# A nanobody interface on a polymorphic toxin type 24 domain-containing protein

## The target and its site

The target is a polymorphic toxin type 24 domain-containing protein from Gammaproteobacteria, and the sequence used here may represent one domain of it.

Target sequence: MCPLFLDGGPANGVLYRSDNKGNVTSYAVYDSTGMIIKRVDVSGASHANIPTPHVIEYGRNILPDGSVRVQSPSTKLAPRPANSDEIP

Starting nanobody (VHH) sequence: EVQLLESGGGEVQPGGSLRLSCAASGFIFGIYSMSWYRQAPGKQREWVSIINVGGNTEYAESVKGRFTISRDNAKNTLYLQMSSLRAEDTAVYYCARAGRPFQSSLRAKFAYWGQGTLVTVKP

Here is the predicted structure of the unmutated complex.
């Protein structure tokens, strides 16, 4: 099973997880530096009472020295329902 | 807006090589299967090759061993490397995107198409 890293993913790429029938159950989209932009949970449990398919979007912290980190799964952003173009 | 723009077509002698490109925009390229199709004059459009999200490839029997499909997700570009070209490879070649993310079947419907690029293999 492929873990959906927050950082260190494929640049401008995608990682995904599948069930044993080959159906995609979740995927992550990464920016040019390999940091996660969003995770789409296609199936599985609700998060914050938002049922799948839902999307978790990730922000950035820009530190004073200019370094960038993925904002931790932040307390202020609830998942949103997935758009139709996000659903396999 | 989904856009697919093919390039790299031209005239070539038999046995020659060409590399076709398809520049994609308006969607997240890396979550869709991509295909090449071709249409020779007076013939039905036919499937040539597919590359899925995971990188697995398949080819029509008529082109196996001569054509190689590839993708560069960082550049949002699909490629077709054509070698050992024959007169019967003369056609307009089309780039196509699957209708939904992560469709990998040869039976997938391809909903979005480019304008095509002409490949002519001289007799």
């Amino acid at each position: 099973m492929c873990p959906l890293f927050l950082d260190g993913g494929p640049a401008n790429g995608v990682l995904y997880r599948s069930d044993n029938k080959g159906n995609v159950t979740s995927y992550a989209v990464y920016d040019s530096t390999g940091m996660i932009i969003k995770r789409v949970d296609v199936s599985g449990a609700s998060h914050a009472n938002i049922p799948t398919p839902h999307v978790i979007e990730y922000g950035r912290n820009i530190l004073p020295d200019g370094s960038v980190r993925v904002q931790s799964p932040s307390t202020k952003l609830a998942p949103r329902p997935a758009n139709s173009d996000e659903i396999p | 807006e989904v856009q697919l723009l093919e390039s790299g077509g031209g005239e070539v002698q038999p046995g020659g090589s060409l590399r076709l490109s398809c520049a994609a925009s308006g969607f997240i390229f890396g979550i869709y299967s991509m295909s090449w199709y071709r249409q020779a004059p007076g013939k039905q459009r036919e499937w040539v090759s597919i590359i899925n999200v995971g990188g697995n490839t398949e080819y029509a029997e008529s082109v196996k061993g001569r054509f190689t499909i590839s993708r560069d997700n960082a550049k949002n570009t699909l490629y077709l490397q054509m070698s050992s070209l024959r007169a019967e490879d003369t056609a307009v070649y089309y780039c196509a995107r699957a209708g939904r993310p992560f469709q990998s079947s040869l039976r997938a419907k391809f909903a979005y198409w480019g304008q095509g690029t002409l490949v002519t293999v001289k007799p």

Residues are numbered sequentially along each chain, without an antibody numbering scheme. The site on the target comprises strand residues V14, Y16, Y27, V29 and K38, loop residues N12, G13 and V24, and the end of the chain, where helical D85 and E86 lead into I87 and P88.

In CDR1 of the starting binder, I28 rests on target V29, I31 lies against target V14 and Y27, and Y32 hydrogen-bonds to the backbone of target D85. V53 of CDR2 meets target Y16. In CDR3, R100 hydrogen-bonds to the backbone of target I87 and P88, P101 lies along target D85 to P88, and F102 contacts target Y16, V24, Y27 and P88.

All structures and effects on binding are computed predictions rather than measurements. Each design is compared with the parent sequence, the best one up to that point.

## The CDR3 loop and the CDR1 contact with target V29

The first design combines I28→W in CDR1 with R100→M and F102→Y in CDR3, and it is far inferior by the score. The binder cannot be placed reliably, so its new contacts are unknown. Tryptophan adds bulk beside target V29, methionine cannot reproduce the side-chain hydrogen bonds of arginine, and tyrosine brings a hydroxyl into a largely hydrophobic patch. Any of these could contribute, and the starting sequence remains the parent.

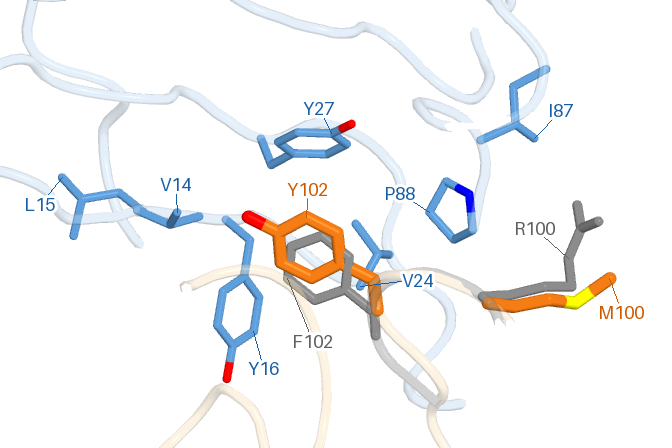
F102→Y and R100→M are overlaid on the parent's pose near target Y16, V24, Y27, I87 and P88, with old side chains gray, new ones orange and target residues blue. Only one of the repeated predictions is pictured each time, with dashes for its possible hydrogen bonds; the description keeps to bonds found in a majority of the models.

P101→W, in CDR3, gives a large predicted loss. Proline fits against target D85, E86, I87 and P88, whereas the tryptophan variant has no dependable binding geometry. The compact ring of proline probably suits this close approach and also restrains the loop, and a bulky indole would offer neither advantage.

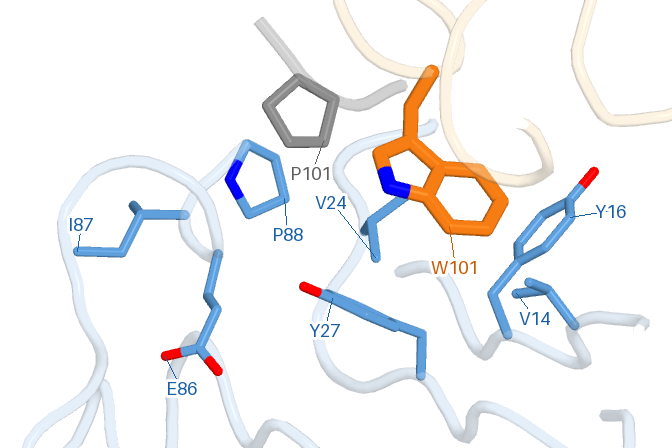
P101→W is overlaid on the parent's pose, with target residues including Y27, E86, I87 and P88.

With F102→L, the modelled interface improves greatly. Leucine retains the contacts with target Y16, V24, Y27 and P88 and adds target V14. Elsewhere, binder I31 exchanges target Y27 for V29, binder V53 reaches target V14, and framework N73 forms a hydrogen bond to the backbone of target N12. These changes suggest that a smaller hydrophobic side chain lets the binder settle differently over the strands. This design becomes the parent sequence.

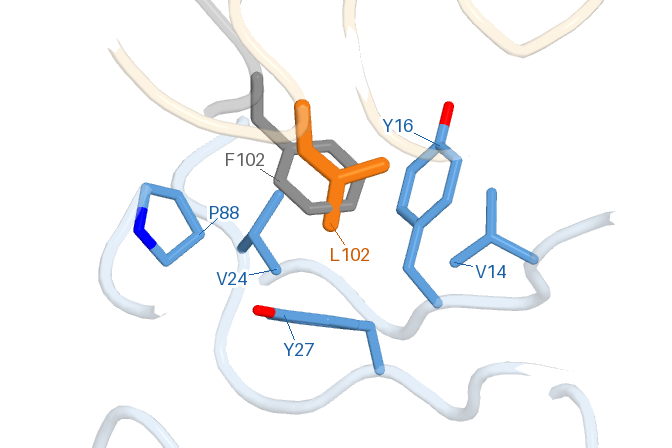
F102→L is shown among target V14, Y16, V24, Y27 and P88.

The CDR1 substitution I28→T is computed to be strongly unfavorable. Isoleucine sits against target V29, while threonine only grazes V29 and K38. Binder I31 also leaves target V29 and returns to Y27. The loss of hydrophobic cover on V29 from both residues plausibly accounts for the result in this parent, which keeps I28.

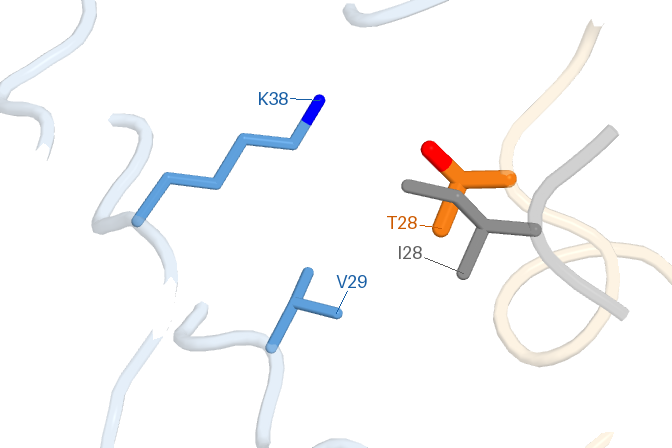
I28→T is shown beside target V29 and K38.

## CDR1 and CDR3 between the target's strands and helix

Y32→F, in CDR1, leaves the score essentially unchanged. Removing the hydroxyl eliminates the hydrogen bond to the backbone of target D85, and the remaining ring makes only marginal contact with that residue. The bond therefore appears to contribute little net benefit. The substitution is not carried forward.

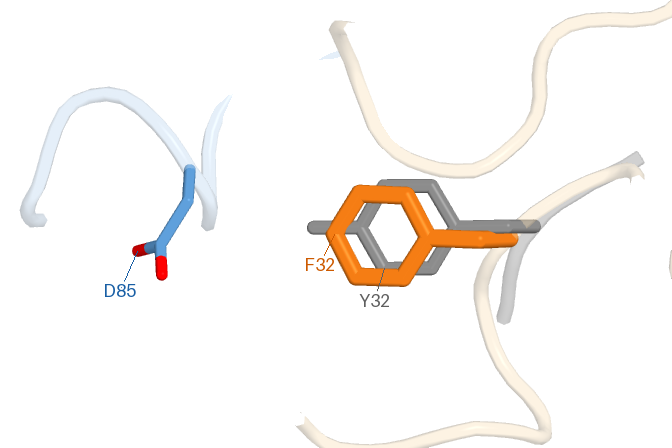
Y32→F is shown next to target D85.

When I31→L, P101→A and L102→F are made together, the modelled interface deteriorates sharply. In the parent, I31 covers target V14 and V29, P101 follows target D85 to P88, and L102 occupies the patch around target Y16 and Y27. No trustworthy arrangement emerges for the variant. Alanine lacks the surface and rigidity of proline, which is one possible cause, but its effect cannot be separated from those of the other substitutions.

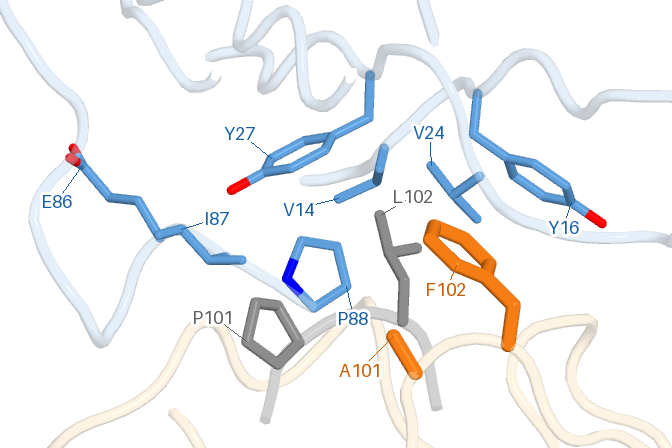
L102→F and P101→A are shown with target V14, Y16, V24, Y27 and E86 to P88.

A design carrying R100→L, L102→V and Q103→M, all in CDR3, is far inferior by the score, and its position on the target is uncertain. Leucine cannot supply the hydrogen bond from R100 to the backbone of target I87, and valine has less reach than L102 toward target Y16 and Y27. Binder Q103 only brushes target P88, so it has little direct contact to lose, although replacing it could still alter the loop.

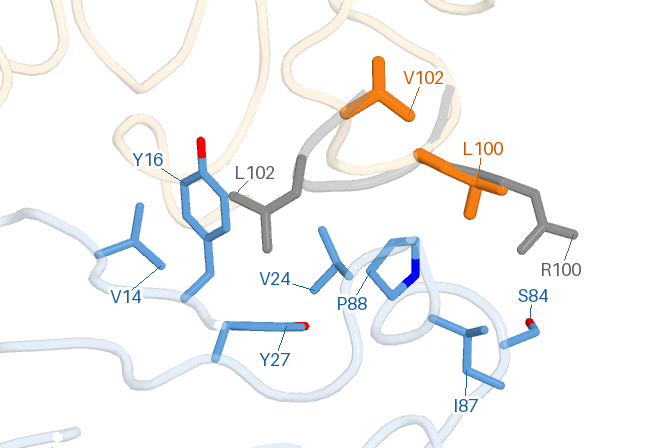
L102→V and R100→L are overlaid on the parent's pose near target Y16, Y27, S84, I87 and P88.

A large predicted loss follows I31→W in CDR1. Isoleucine lies against target V14 and V29, while tryptophan leaves the complex poorly defined. The space over these strand residues is probably too restricted for an indole, and the parent is retained.

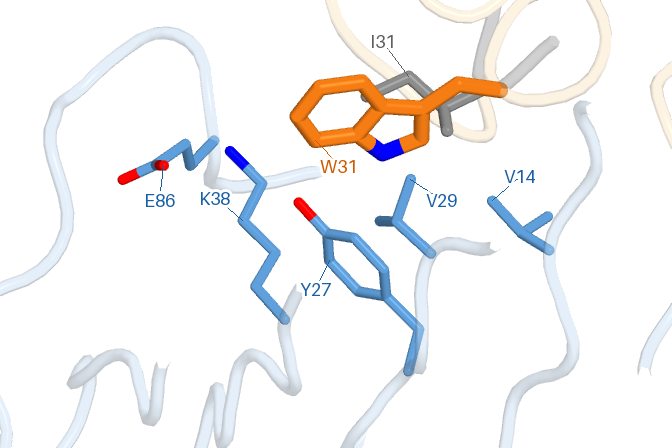
I31→W is shown with target V14, Y27, V29, K38 and E86.

The combination of I28→T and G30→V in CDR1 with L102→F in CDR3 is superior by the score. T28 now rests on target V29 and hydrogen-bonds to target K38. Where glycine only skims target N12 and V14, V30 makes hydrophobic contact with G13 and V14. F102 meets the same target residues as leucine. Binder I31 moves from target V29 to Y27, binder V53 loses target V14, and at target N12 a contact from framework A74 replaces the hydrogen bond from N73.

Taken singly in earlier backgrounds, T28 and F102 are each far inferior to the residues they replace here. The added surface of V30 may support a fit in which both are useful, but no design isolates it. All three substitutions enter the parent sequence.

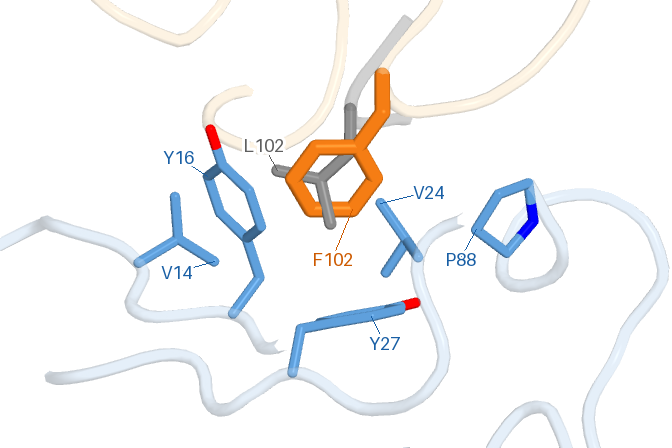
L102→F is shown among target V14, Y16, V24, Y27 and P88.

Together, I31→M, R100→W and F102→H are computed to be strongly unfavorable, and the variant adopts no well-defined orientation. A flexible chain replaces the branched isoleucine on target V14 and Y27, an indole replaces arginine beside target P88, and a polar ring replaces phenylalanine in the hydrophobic patch. Their individual costs are unresolved.

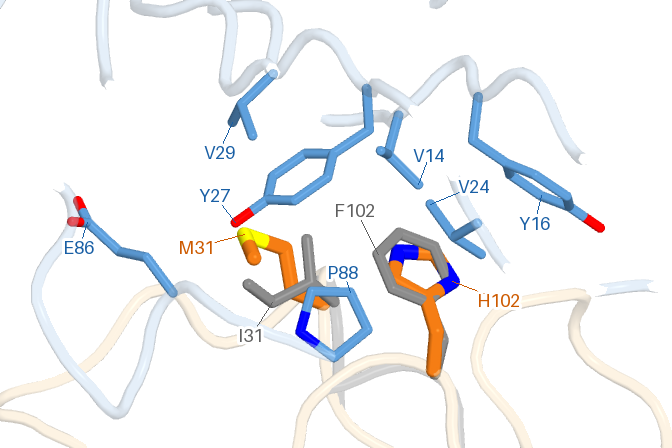
F102→H and I31→M are overlaid on the parent's pose near target V14, Y16, V24, Y27, V29 and P88.

I31→L alone is inferior by the score. Leucine still contacts target V14 and Y27, but binder T28 loses its hydrogen bond to target K38, and binder A74 no longer meets target N12. Since the two side chains are isomers, the position of the branch seems to matter, perhaps by setting how CDR1 lies on the strands. The parent keeps isoleucine.

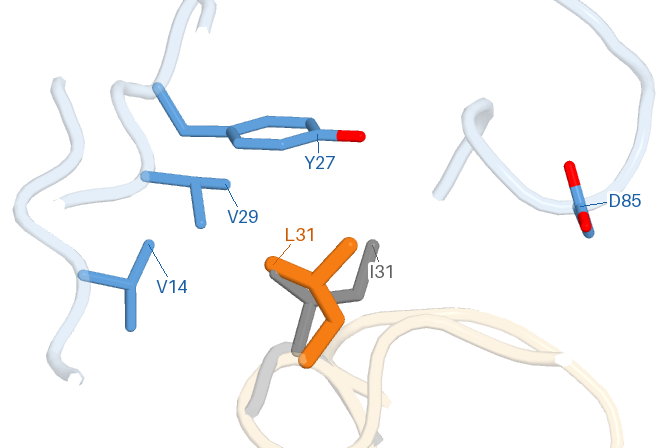
I31→L is shown with target V14, Y27, V29 and D85.

With T28→W, I31→V and R100→F, the modelled interface deteriorates greatly, and the new contacts cannot be assigned with confidence. Tryptophan is much larger than the threonine that spans target V29 and K38, valine offers less surface to target V14 and Y27, and phenylalanine removes a positive charge near target P88. Each is a plausible liability, and none is retained.

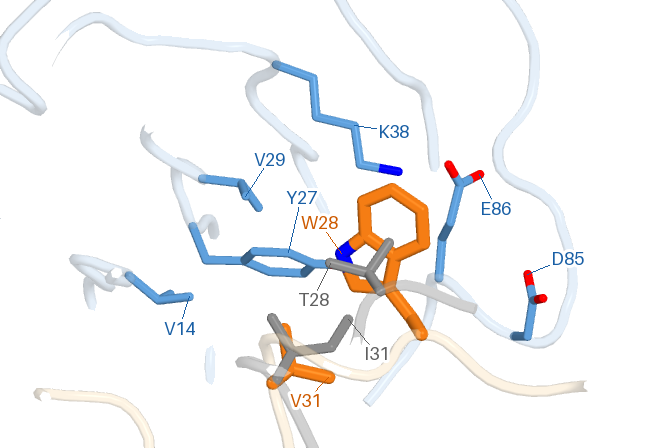
T28→W and I31→V are shown with target V14, Y27, V29, K38, D85 and E86.

## The target's chain end and the adjoining hydrophobic patch

Y32→F, now made in the parent containing T28, V30 and F102, gives a predicted gain. The hydrogen bond to the backbone of target D85 again disappears, but here the ring stays in close contact with D85. Binder A74 loses its contact with target N12. The contacts alone do not explain the gain, although a partly buried hydroxyl may cost more in desolvation than its bond returns in this setting. As the same substitution is neutral in the earlier parent, its effect appears to depend on the surrounding sequence. F32 is carried forward.

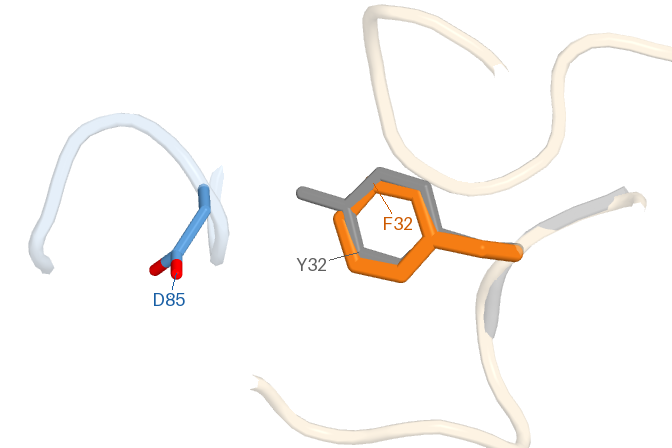
Y32→F is shown beside target D85.

In CDR3, P101→N is far inferior by the score. Asparagine hydrogen-bonds to the backbone of target D85 and I87, but gives up the close packing of proline along D85 to P88. Binder R100 also loses its hydrogen bonds to the backbone of target I87 and P88, and binder T28 loses its packing against target V29. Together with the tryptophan variant, this suggests that proline both fits the surface and holds its neighbors in place, a role that new polar contacts do not replace.

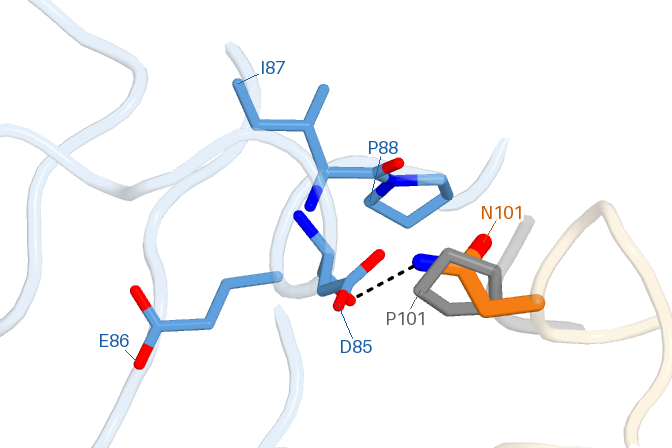
P101→N is shown along target D85, E86, I87 and P88.

F102→I is computed to be unfavorable. Isoleucine preserves the contacts with target Y16, V24, Y27 and P88 but misses V14, and a regained hydrogen bond from binder N73 to the backbone of target N12 does not compensate. Branching next to the backbone may keep isoleucine from spanning the patch as leucine and phenylalanine can.

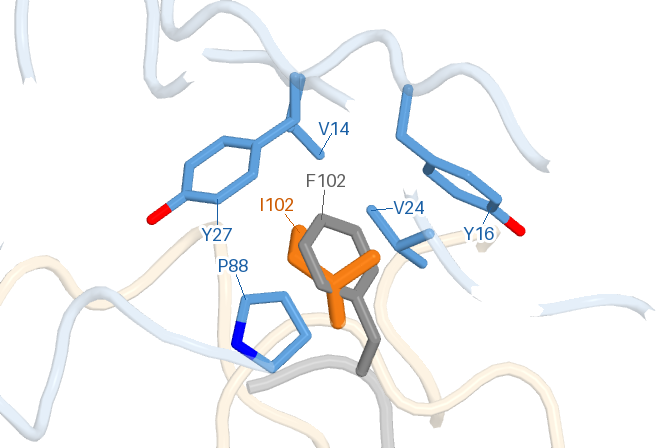
F102→I is shown among target V14, Y16, V24, Y27 and P88.

The CDR1 substitution S33→L is about neutral by the score. Neither serine nor leucine makes a persistent contact with the target, so the extra hydrophobic surface apparently goes unused. The parent keeps S33.

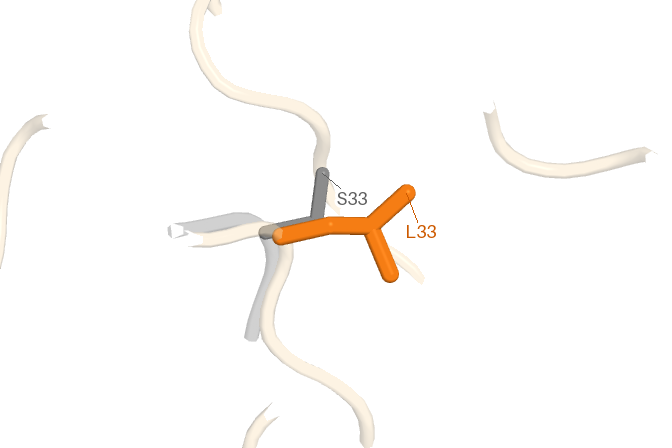
S33→L is shown with no target residue near enough to be drawn.

F102→Q produces a large predicted loss. Phenylalanine covers target V14, Y16, V24, Y27 and P88, whereas the glutamine variant cannot be positioned reliably. An amide is presumably a poor partner for these aliphatic and aromatic surfaces, where it would shed water with little compensation.

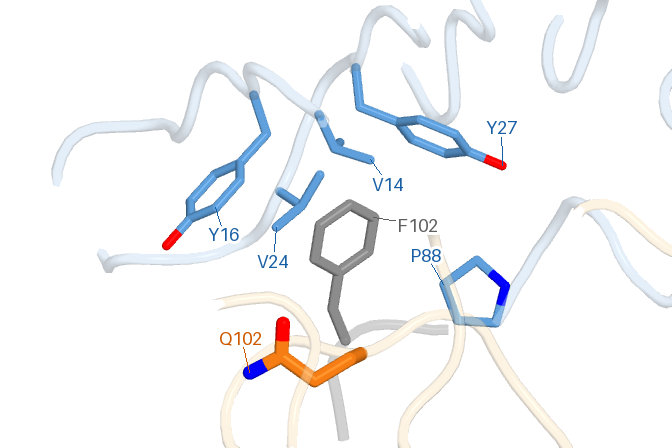
F102→Q is shown with target V14, Y16, V24, Y27 and P88.

Combining I31→A in CDR1 with R97→H and R100→Y in CDR3 is computed to be strongly unfavorable, and the binding arrangement is left uncertain. Alanine removes most of the side chain that covers target V14 and Y27, and tyrosine is unlikely to reproduce the bonds from R100 to the backbone of target I87 and P88. Binder R97 has only a glancing contact with target D85, though it may influence the shape of the loop. The loss cannot be assigned to any one substitution.

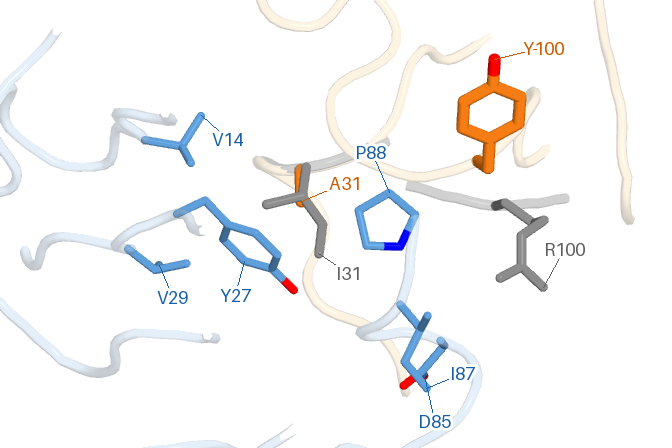
R100→Y and I31→A are overlaid on the parent's pose with target V14, Y27, V29, D85, I87 and P88.

## The interface as a whole

The best design overall differs from the start by I28→T, G30→V and Y32→F, with position 102 having returned to phenylalanine. It is far superior to the starting sequence by the score, and its interface is predicted with confidence.

Best sequence: EVQLLESGGGEVQPGGSLRLSCAASGFTFVIFSMSWYRQAPGKQREWVSIINVGGNTEYAESVKGRFTISRDNAKNTLYLQMSSLRAEDTAVYYCARAGRPFQSSLRAKFAYWGQGTLVTVKP

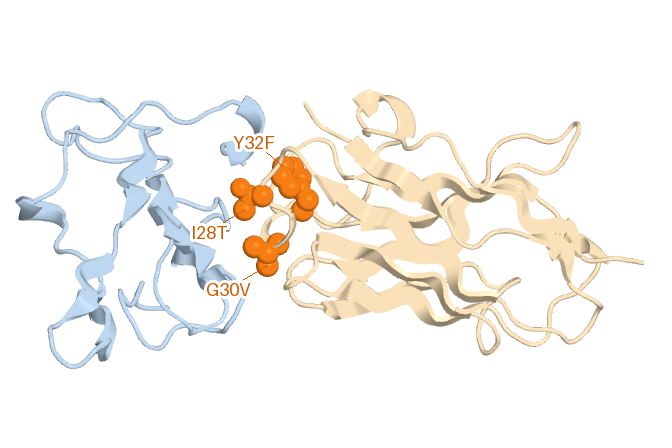
The whole complex is shown with the target in pale blue, the binder in pale orange and the side chains from I28→T, G30→V and Y32→F as orange spheres.

The predictions favor a binder whose CDR3 joins the target's chain end to the neighboring hydrophobic patch. Proline is preferred at binder position 101, against target D85 to P88. Position 102 calls for a hydrophobic side chain that spans target V14, Y16, V24, Y27 and P88: leucine is superior in the starting background, while phenylalanine serves in the best design. Arginine at 100 hydrogen-bonds to the backbone of target I87 and P88 and is prudent to keep, although it is only ever replaced alongside other residues.

In CDR1, the predictions favor compact, β-branched side chains over the target's strands. These are I31 on target V14 and Y27, V30 on target G13 and V14, and T28 between target V29 and K38, with T28 supported only in the company of V30 and F102. In that setting phenylalanine is preferred at 32, against target D85, while leucine at 33 adds nothing. The substitutions to avoid, on these predictions, are tryptophan or even leucine at 31, replacement of P101, and a polar or β-branched side chain at 102.